Design review: a minibinder against a clostridial DUF1659 protein

The starting design is a helical minibinder of 76 residues that lays its second and third helices, and the loop between them, against a DUF1659 domain-containing protein from Clostridium.

Target sequence: MAVTTTLKSKTLAIEVEKGQDLAGDPIYAKKSFSGVKLTATDQAVYNVAEAIKTVLSGSTRDTYINEVEVVANV

Starting design: SVEEKIEEFYYELLSFLKEKDPKLAEKFEKVAEIASPDGLKFLIDLAKIAMGDDEEAAKIIEKGKRVLEEYKKENQ

This is the structural model for those sequences.
């Protein structure tokens, strides 16, 4: 038996400007897109993120690939 | 099957986009290439962002939401 991890899900998240705080600094919120294929390459996800940014109304900051792994002793 | 309904939603959405905004349709095709069957919500959310004010698009989006709910029931 060995402790292993198994990739369970991928999510693309993009930080999008949603306004400003009282000091005038931008406020960002994450826009998350779940259900990315586990076999999708980082390049393919990046290309999709860039395409999504072209239809967003606000400026963007960081882009994330969030991966969730199940840890088990199998 | 729910998977057939997902494909029908995808084709209906893309057909609408190709008539209205072919460049946006190309972007949705790229999204579909990386979307898993669980990623139907992915396409619905993107469509709401891109076309949220379009009345015809809203009807297609509502169909997608119903298909998503059906998918969740089958995969509980």
């Amino acid at each position: 038996m060995a402790v292993t991890t198994t990739l369970k899900s991928k999510t693309l998240a993009i930080e999008v400007e949603k306004g400003q705080d009282l000091a005038g600094d931008p406020i960002y919120a994450k826009k998350s897109f779940s259900g990315v294929k586990l076999t999708a390459t980082d390049q393919a996800v990046y290309n999709v993120a860039e395409a999504i940014k072209t239809v967003l109304s606000g400026s963007t900051r960081d882009t994330y690939i969030n991966e969730v792994e199940v840890v088990a002793n199998v | 099957s729910v998977e057939e309904k997902i494909e029908e939603f995808y084709y209906e959405l893309l057909s609408f986009l190709k008539e209205k905004d072919p460049k946006l349709a190309e972007k949705f095709e790229k999204v579909a290439e990386i979307a898993s069957p669980d990623g139907l919500k992915f396409l619905i959310d993107l469509a709401k962002i891109a076309m949220g004010d379009d009345e015809e698009a809203a009807k297609i989006i509502e169909k997608g939401k119903r298909v998503l709910e059906e998918y969740k029931k089958e995969n509980q």

On binder helix 2, Lys27, Val31 and Ile34 follow a target helix from Thr54 back to Ala44. The backbones of binder Glu33, Ile34 and Ser36 hydrogen-bond to a target loop at Gly35 and Lys37. On binder helix 3, Phe42, Leu46, Ile49 and Ala50 cover a mostly hydrophobic target patch of Lys31, Phe33, Ile52, Val55 and Leu56. Every structure and effect reported here comes from computational prediction, not measurement.

Candidate 1. S36H in the loop and L46I in helix 3 together make a poorer predicted binder than the starting design. Originally, Ser36 hydrogen-bonds to target Gly35 and Leu46 rests on target Ile52. The candidate cannot be placed reliably on the target, so its contacts are unknown and neither change can be blamed alone.

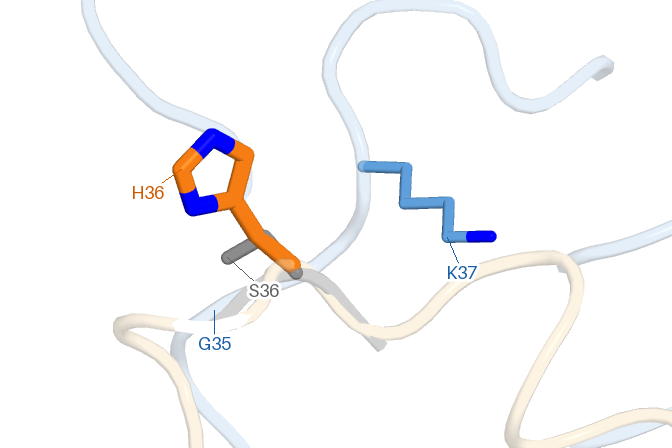
S36H near target Gly35 and Lys37, with the old side chain in gray, the new one in orange and target residues in blue. These views use one predicted model apiece and draw its polar contacts as dashes; the text goes by what most predictions agree on, which may be fewer bonds.

Candidate 2. I49M, in helix 3, brings a large predicted gain and becomes the current lead. Methionine keeps isoleucine's contacts with target Lys31 and Leu56 but leaves target Val55, which binder Leu46 picks up. Binder Ile34 also loses target Ala44. The flexible, unbranched side chain may let helix 3 settle more comfortably on the hydrophobic patch.

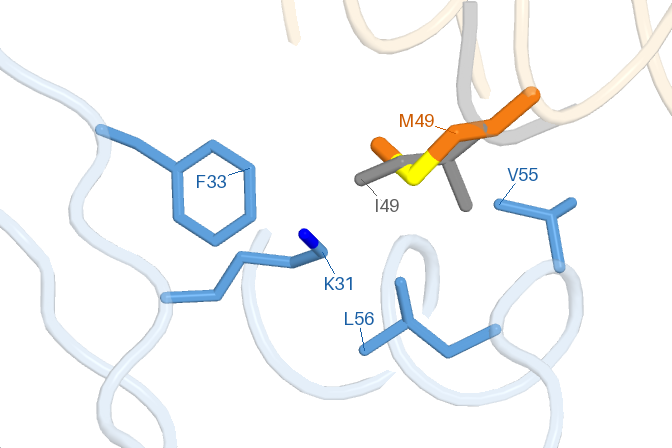
I49M among target Lys31, Phe33, Val55 and Leu56.

Candidate 3. With S36G in the loop and A58K in helix 4, the design underperforms the current lead in silico. Glycine preserves the backbone hydrogen bond with target Gly35 but lacks the hydroxyl through which serine also bonds to it. Position 58 has no lasting target contact with either residue, making the loop change the likelier cause.

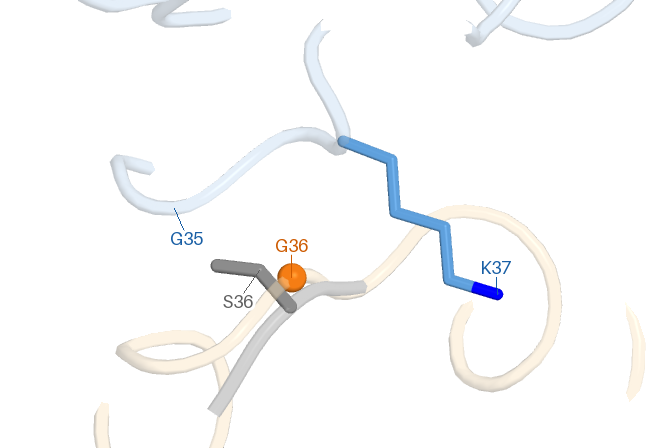
S36G beside target Gly35 and Lys37.

Candidate 4. D38N, early in helix 3, produces a large predicted loss. Aspartate only grazes target Ser34 and Gly35, and asparagine grazes just Gly35, while binder Ile34 gains target Ala44 and binder Met49 gains target Phe33. These contacts do not explain the result. The negative charge may matter, perhaps by stabilizing the start of the helix.

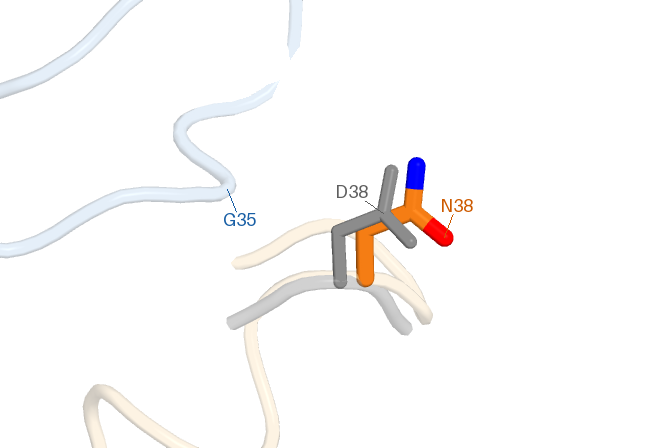
D38N next to target Gly35.

Candidate 5. S36G on its own is a poorer predicted binder. Again the backbone bond to target Gly35 survives and the side-chain bond disappears, so the loss does not require A58K. Serine probably helps hold the two loops together, whereas glycine adds flexibility.

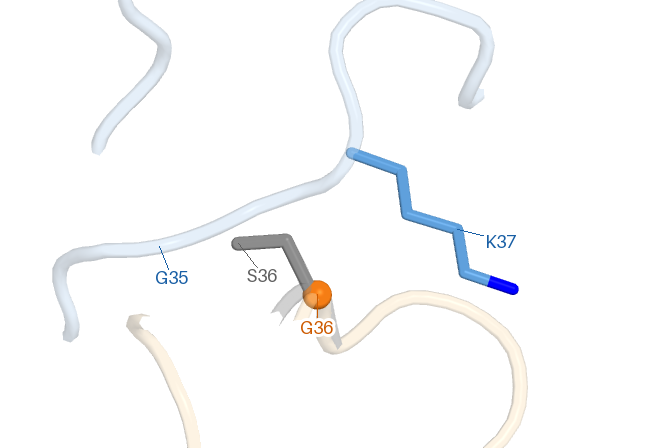
S36G with target Gly35 and Lys37.

Candidate 6. Pairing K27M in helix 2 with L46V in helix 3 gives a predicted loss. Met27 keeps target Ala51 and reaches Ile52 and Val55, but gives up lysine's packing and hydrogen bond with target Thr54. The shorter Val46 trades target Ile52 and Val55 for Phe33. Binder Val31 and Phe42 also lose target Val48 and Ile52, respectively. Either change could underlie this broad rearrangement.

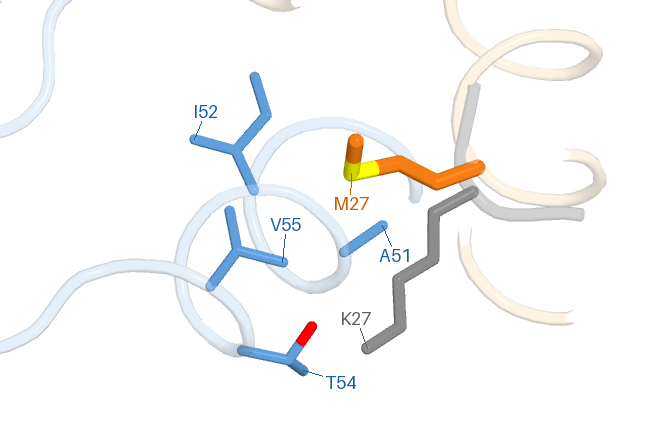
K27M facing target Ala51, Ile52, Thr54 and Val55.

Candidate 7. V31L, in helix 2, is a far poorer predicted binder. Both side chains sit against target Val48, but binder Met49 now loses target Lys31 while binder Ile34 gains target Ala44. Leucine branches farther from the backbone than valine and may shift how the helices sit, though these modest differences hardly account for so large a loss.

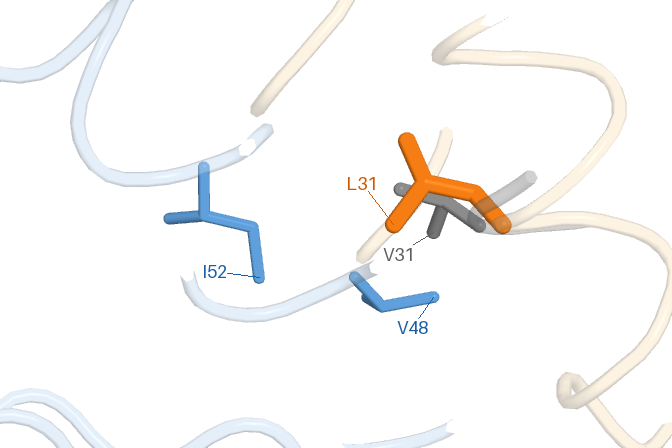
V31L by target Val48 and Ile52.

Candidate 8. K30L, in helix 2, leaves the prediction essentially unchanged and is not kept. Lysine brushes target Val48, and leucine extends that light touch to target Asn47 and Ala51. It probably buries too little surface at this edge of the interface to matter.

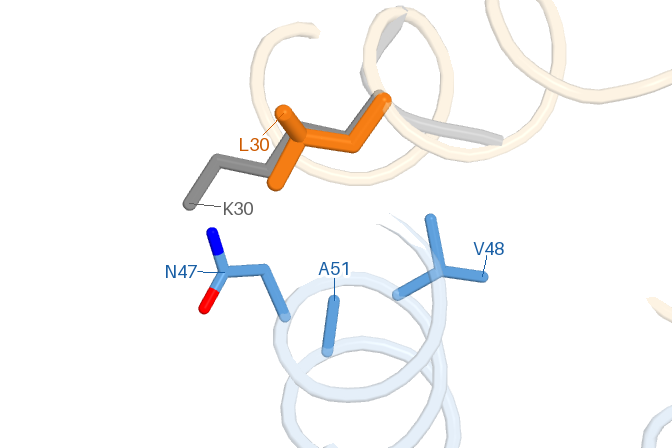
K30L near target Asn47, Val48 and Ala51.

Candidate 9. A35L in the loop and F42H in helix 3 yield a large predicted gain, and both join Met49 in the current lead. Where Ala35 only skimmed target Gly35 and Lys37, Leu35 packs against target Val36. His42 keeps phenylalanine's contact with target Phe33, leaves Ile52, and hydrogen-bonds to the backbone and side chain of target Ser34. Binder Leu46 exchanges target Val55 for Phe33. Histidine plausibly suits this junction of strand and loop because its ring offers both a flat face and polar nitrogens, but this candidate cannot separate the two changes.

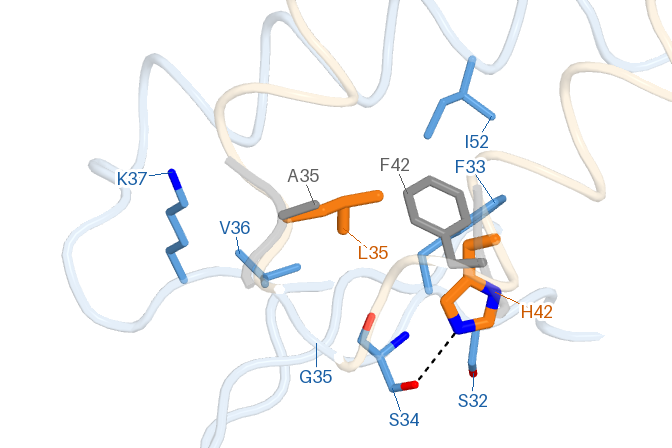
F42H and A35L along target Phe33, Ser34, Val36 and their neighbors.

Candidate 10. A50L, in helix 3, underperforms in silico. Leucine turns alanine's glancing contact with target Val55 into real packing, but binder Lys27 stops packing on target Thr54 and binder Leu46 loses target Ile52. The added bulk seems to disturb nearby contacts.

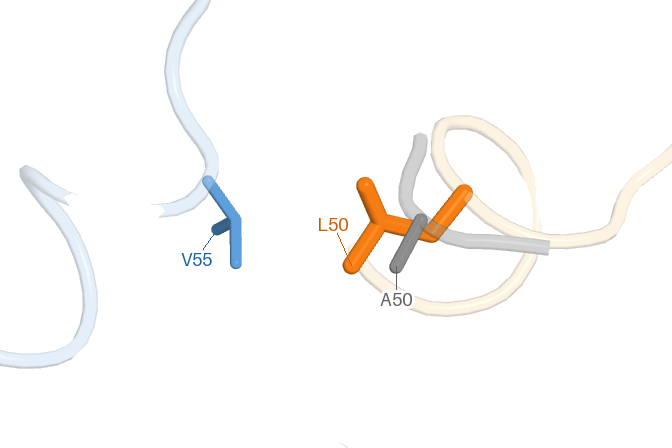
A50L opposite target Val55.

Candidate 11. E33Q, near the end of helix 2, is neutral in silico, and the current lead keeps glutamate. Both residues hydrogen-bond to target Lys37 through their backbone, which is probably why removing the charge matters little.

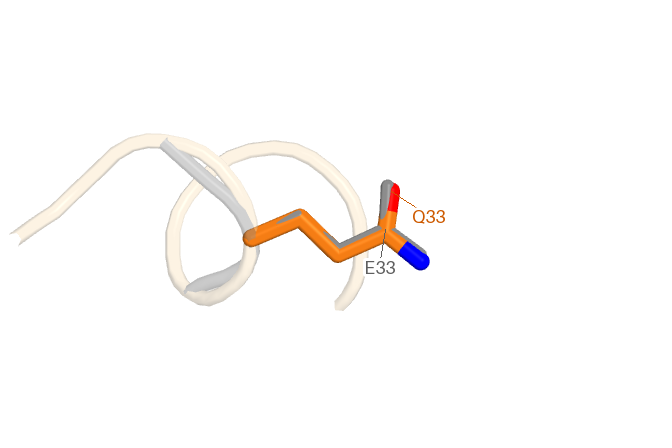
E33Q, with no target residue near enough to be drawn.

Candidate 12. Combining I34Y and L35R, where helix 2 enters the loop, causes a large predicted loss. In the current lead, Ile34 shares a backbone hydrogen bond with target Lys37 and nestles among target Ala40, Val45 and Val48, while Leu35 covers target Val36. No dependable bound arrangement emerges for the candidate. A bulky ring and a charged side chain may both suit this nonpolar area poorly, but neither is tested alone.

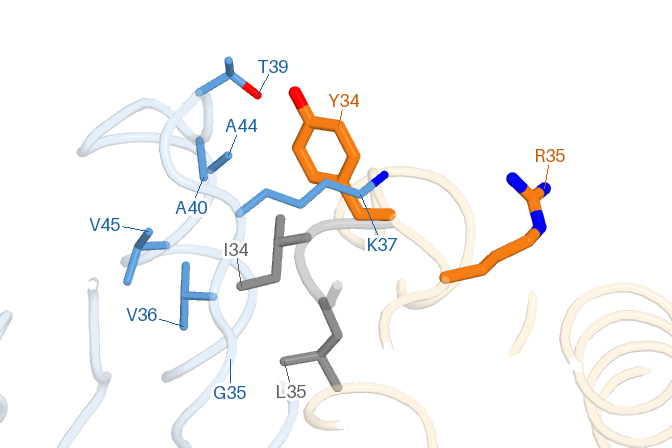
I34Y and L35R laid onto the earlier design's pose, near target Val36, Lys37, Ala40, Ala44 and Val45.

Candidate 13. K27Q in helix 2 with K72Y in helix 4 makes a poorer predicted binder. Gln27 retains target Ala51 but loses the packing and hydrogen bond with Thr54, and position 72 makes no consistent target contact before or after. Together with candidate 6, this suggests that lysine's reach to Thr54 is useful, although both carry a second change.

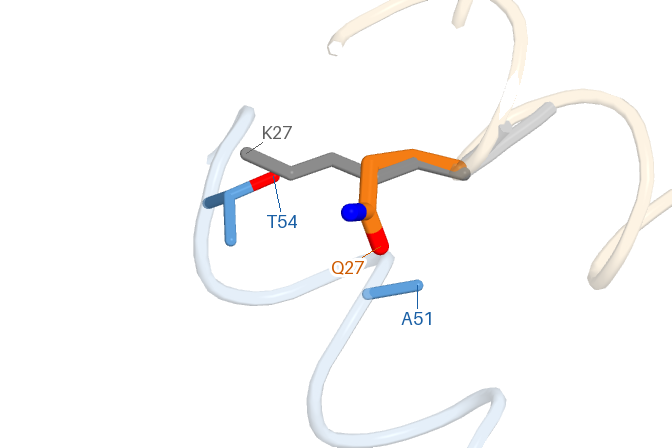
K27Q beside target Ala51 and Thr54.

Candidate 14. L35A, which restores the original loop residue, gives a predicted loss. Packing on target Val36 disappears, leaving only faint contact with target Gly35 and Lys37. Because His42 stays in place, this isolates a contribution from Leu35, most likely hydrophobic burial.

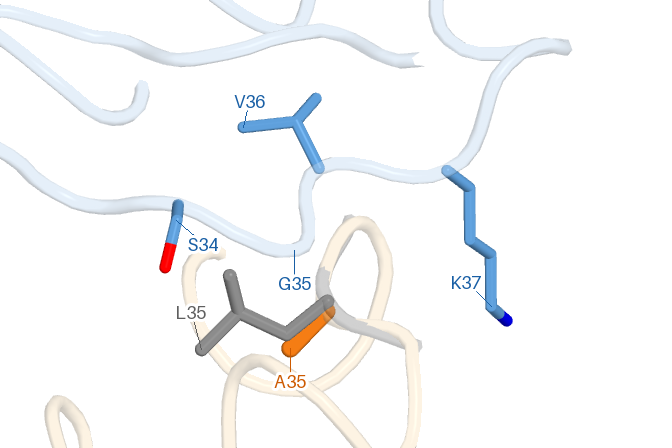
L35A along target Ser34, Gly35, Val36 and Lys37.

Candidate 15. With H42F and A50I, both in helix 3, the design underperforms by a wide margin in silico. Phe42 regains target Ile52 but forfeits the hydrogen bonds to target Ser34, while Ile50 presses on target Val55. Binder Lys27, Leu35 and Leu46 lose their packing on target Thr54, Val36 and Phe33, respectively. The result fits a role for histidine, but added bulk at position 50, already costly in candidate 10, may share the blame.

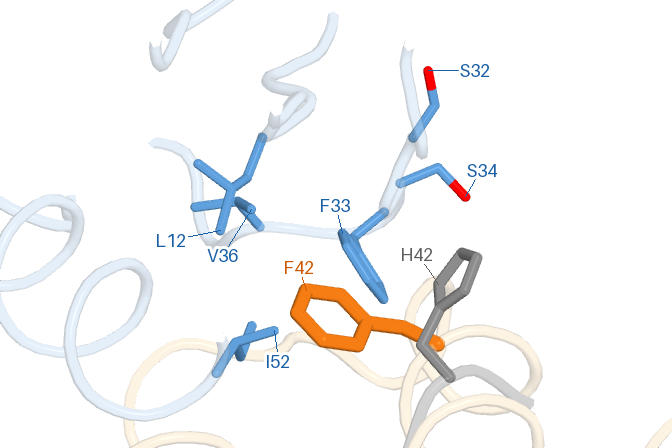
H42F near target Phe33, Ser34, Val36 and Ile52.

Candidate 16. V31I in helix 2 and L46V in helix 3 come out level with the current lead in silico and are not carried forward. Ile31 keeps target Val48 and adds Ile52, which Val46 gives up as it retreats to marginal contact with target Phe33 and Val55. Binder Ile34 gains target Ala44, and binder Ala50 closes on target Val55. The changes may offset each other. Isoleucine also shares valine's beta branching, which could explain the contrast with V31L.

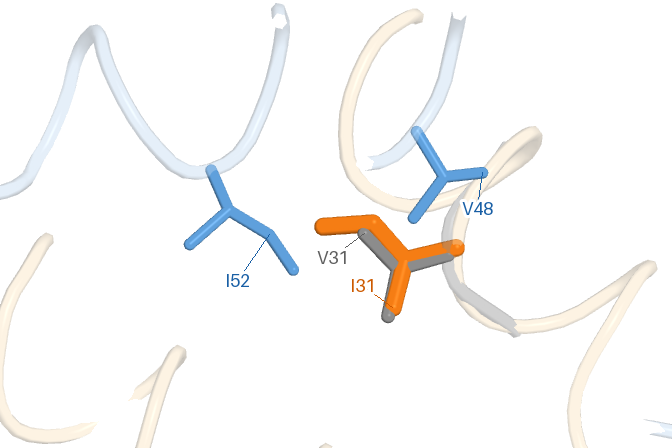
V31I with target Val48 and Ile52.

Candidate 17. K30T, in helix 2, results in a predicted loss. Threonine sits more firmly on target Val48 than lysine does, but binder Ile34 loses target Ala40. Since leucine is tolerated here, the cause is less likely the missing charge than threonine's shape or its weaker preference for helices.

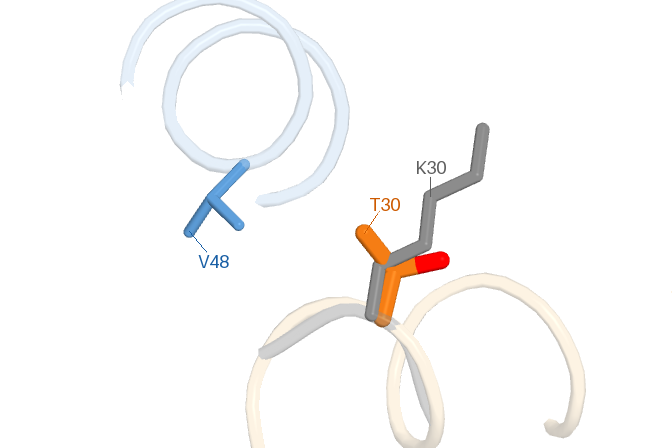
K30T next to target Val48.

The best design overall is candidate 9, which carries A35L, F42H and I49M. It is a far better predicted binder than the starting design, and its interface is modelled with confidence.

Final design: SVEEKIEEFYYELLSFLKEKDPKLAEKFEKVAEILSPDGLKHLIDLAKMAMGDDEEAAKIIEKGKRVLEEYKKENQ

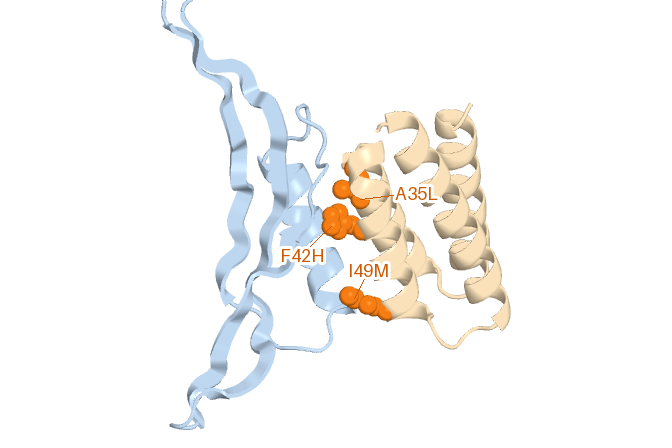
The final complex, with the target in pale blue, the binder in pale orange and side chains that differ from the start as orange spheres.

Against this target, the predictions favor closely fitted hydrophobic packing with hydrogen bonds at its edges. Along the target helix, that means a long hydrogen-bond donor at binder position 27 for Thr54, a beta-branched aliphatic residue at 31 for Val48, and isoleucine at 34. At the target loop, they favor leucine at binder position 35 over Val36, serine at 36 for Gly35, and a polar ring at 42 for Phe33 and Ser34. Binder Leu46 and a flexible Met49 complete the hydrophobic patch. Single changes support Val31, Leu35, Ser36, Asp38, Met49 and Ala50, whereas the evidence for positions 27, 34, 42 and 46 comes from pairs.

On the binder, the predictions disfavor leucine at 31, glycine at 36, threonine at 30, added bulk at 50, and tyrosine at 34 combined with arginine at 35. They tolerate glutamine for Glu33 but strongly disfavor asparagine for Asp38, despite how little of the target that residue touches.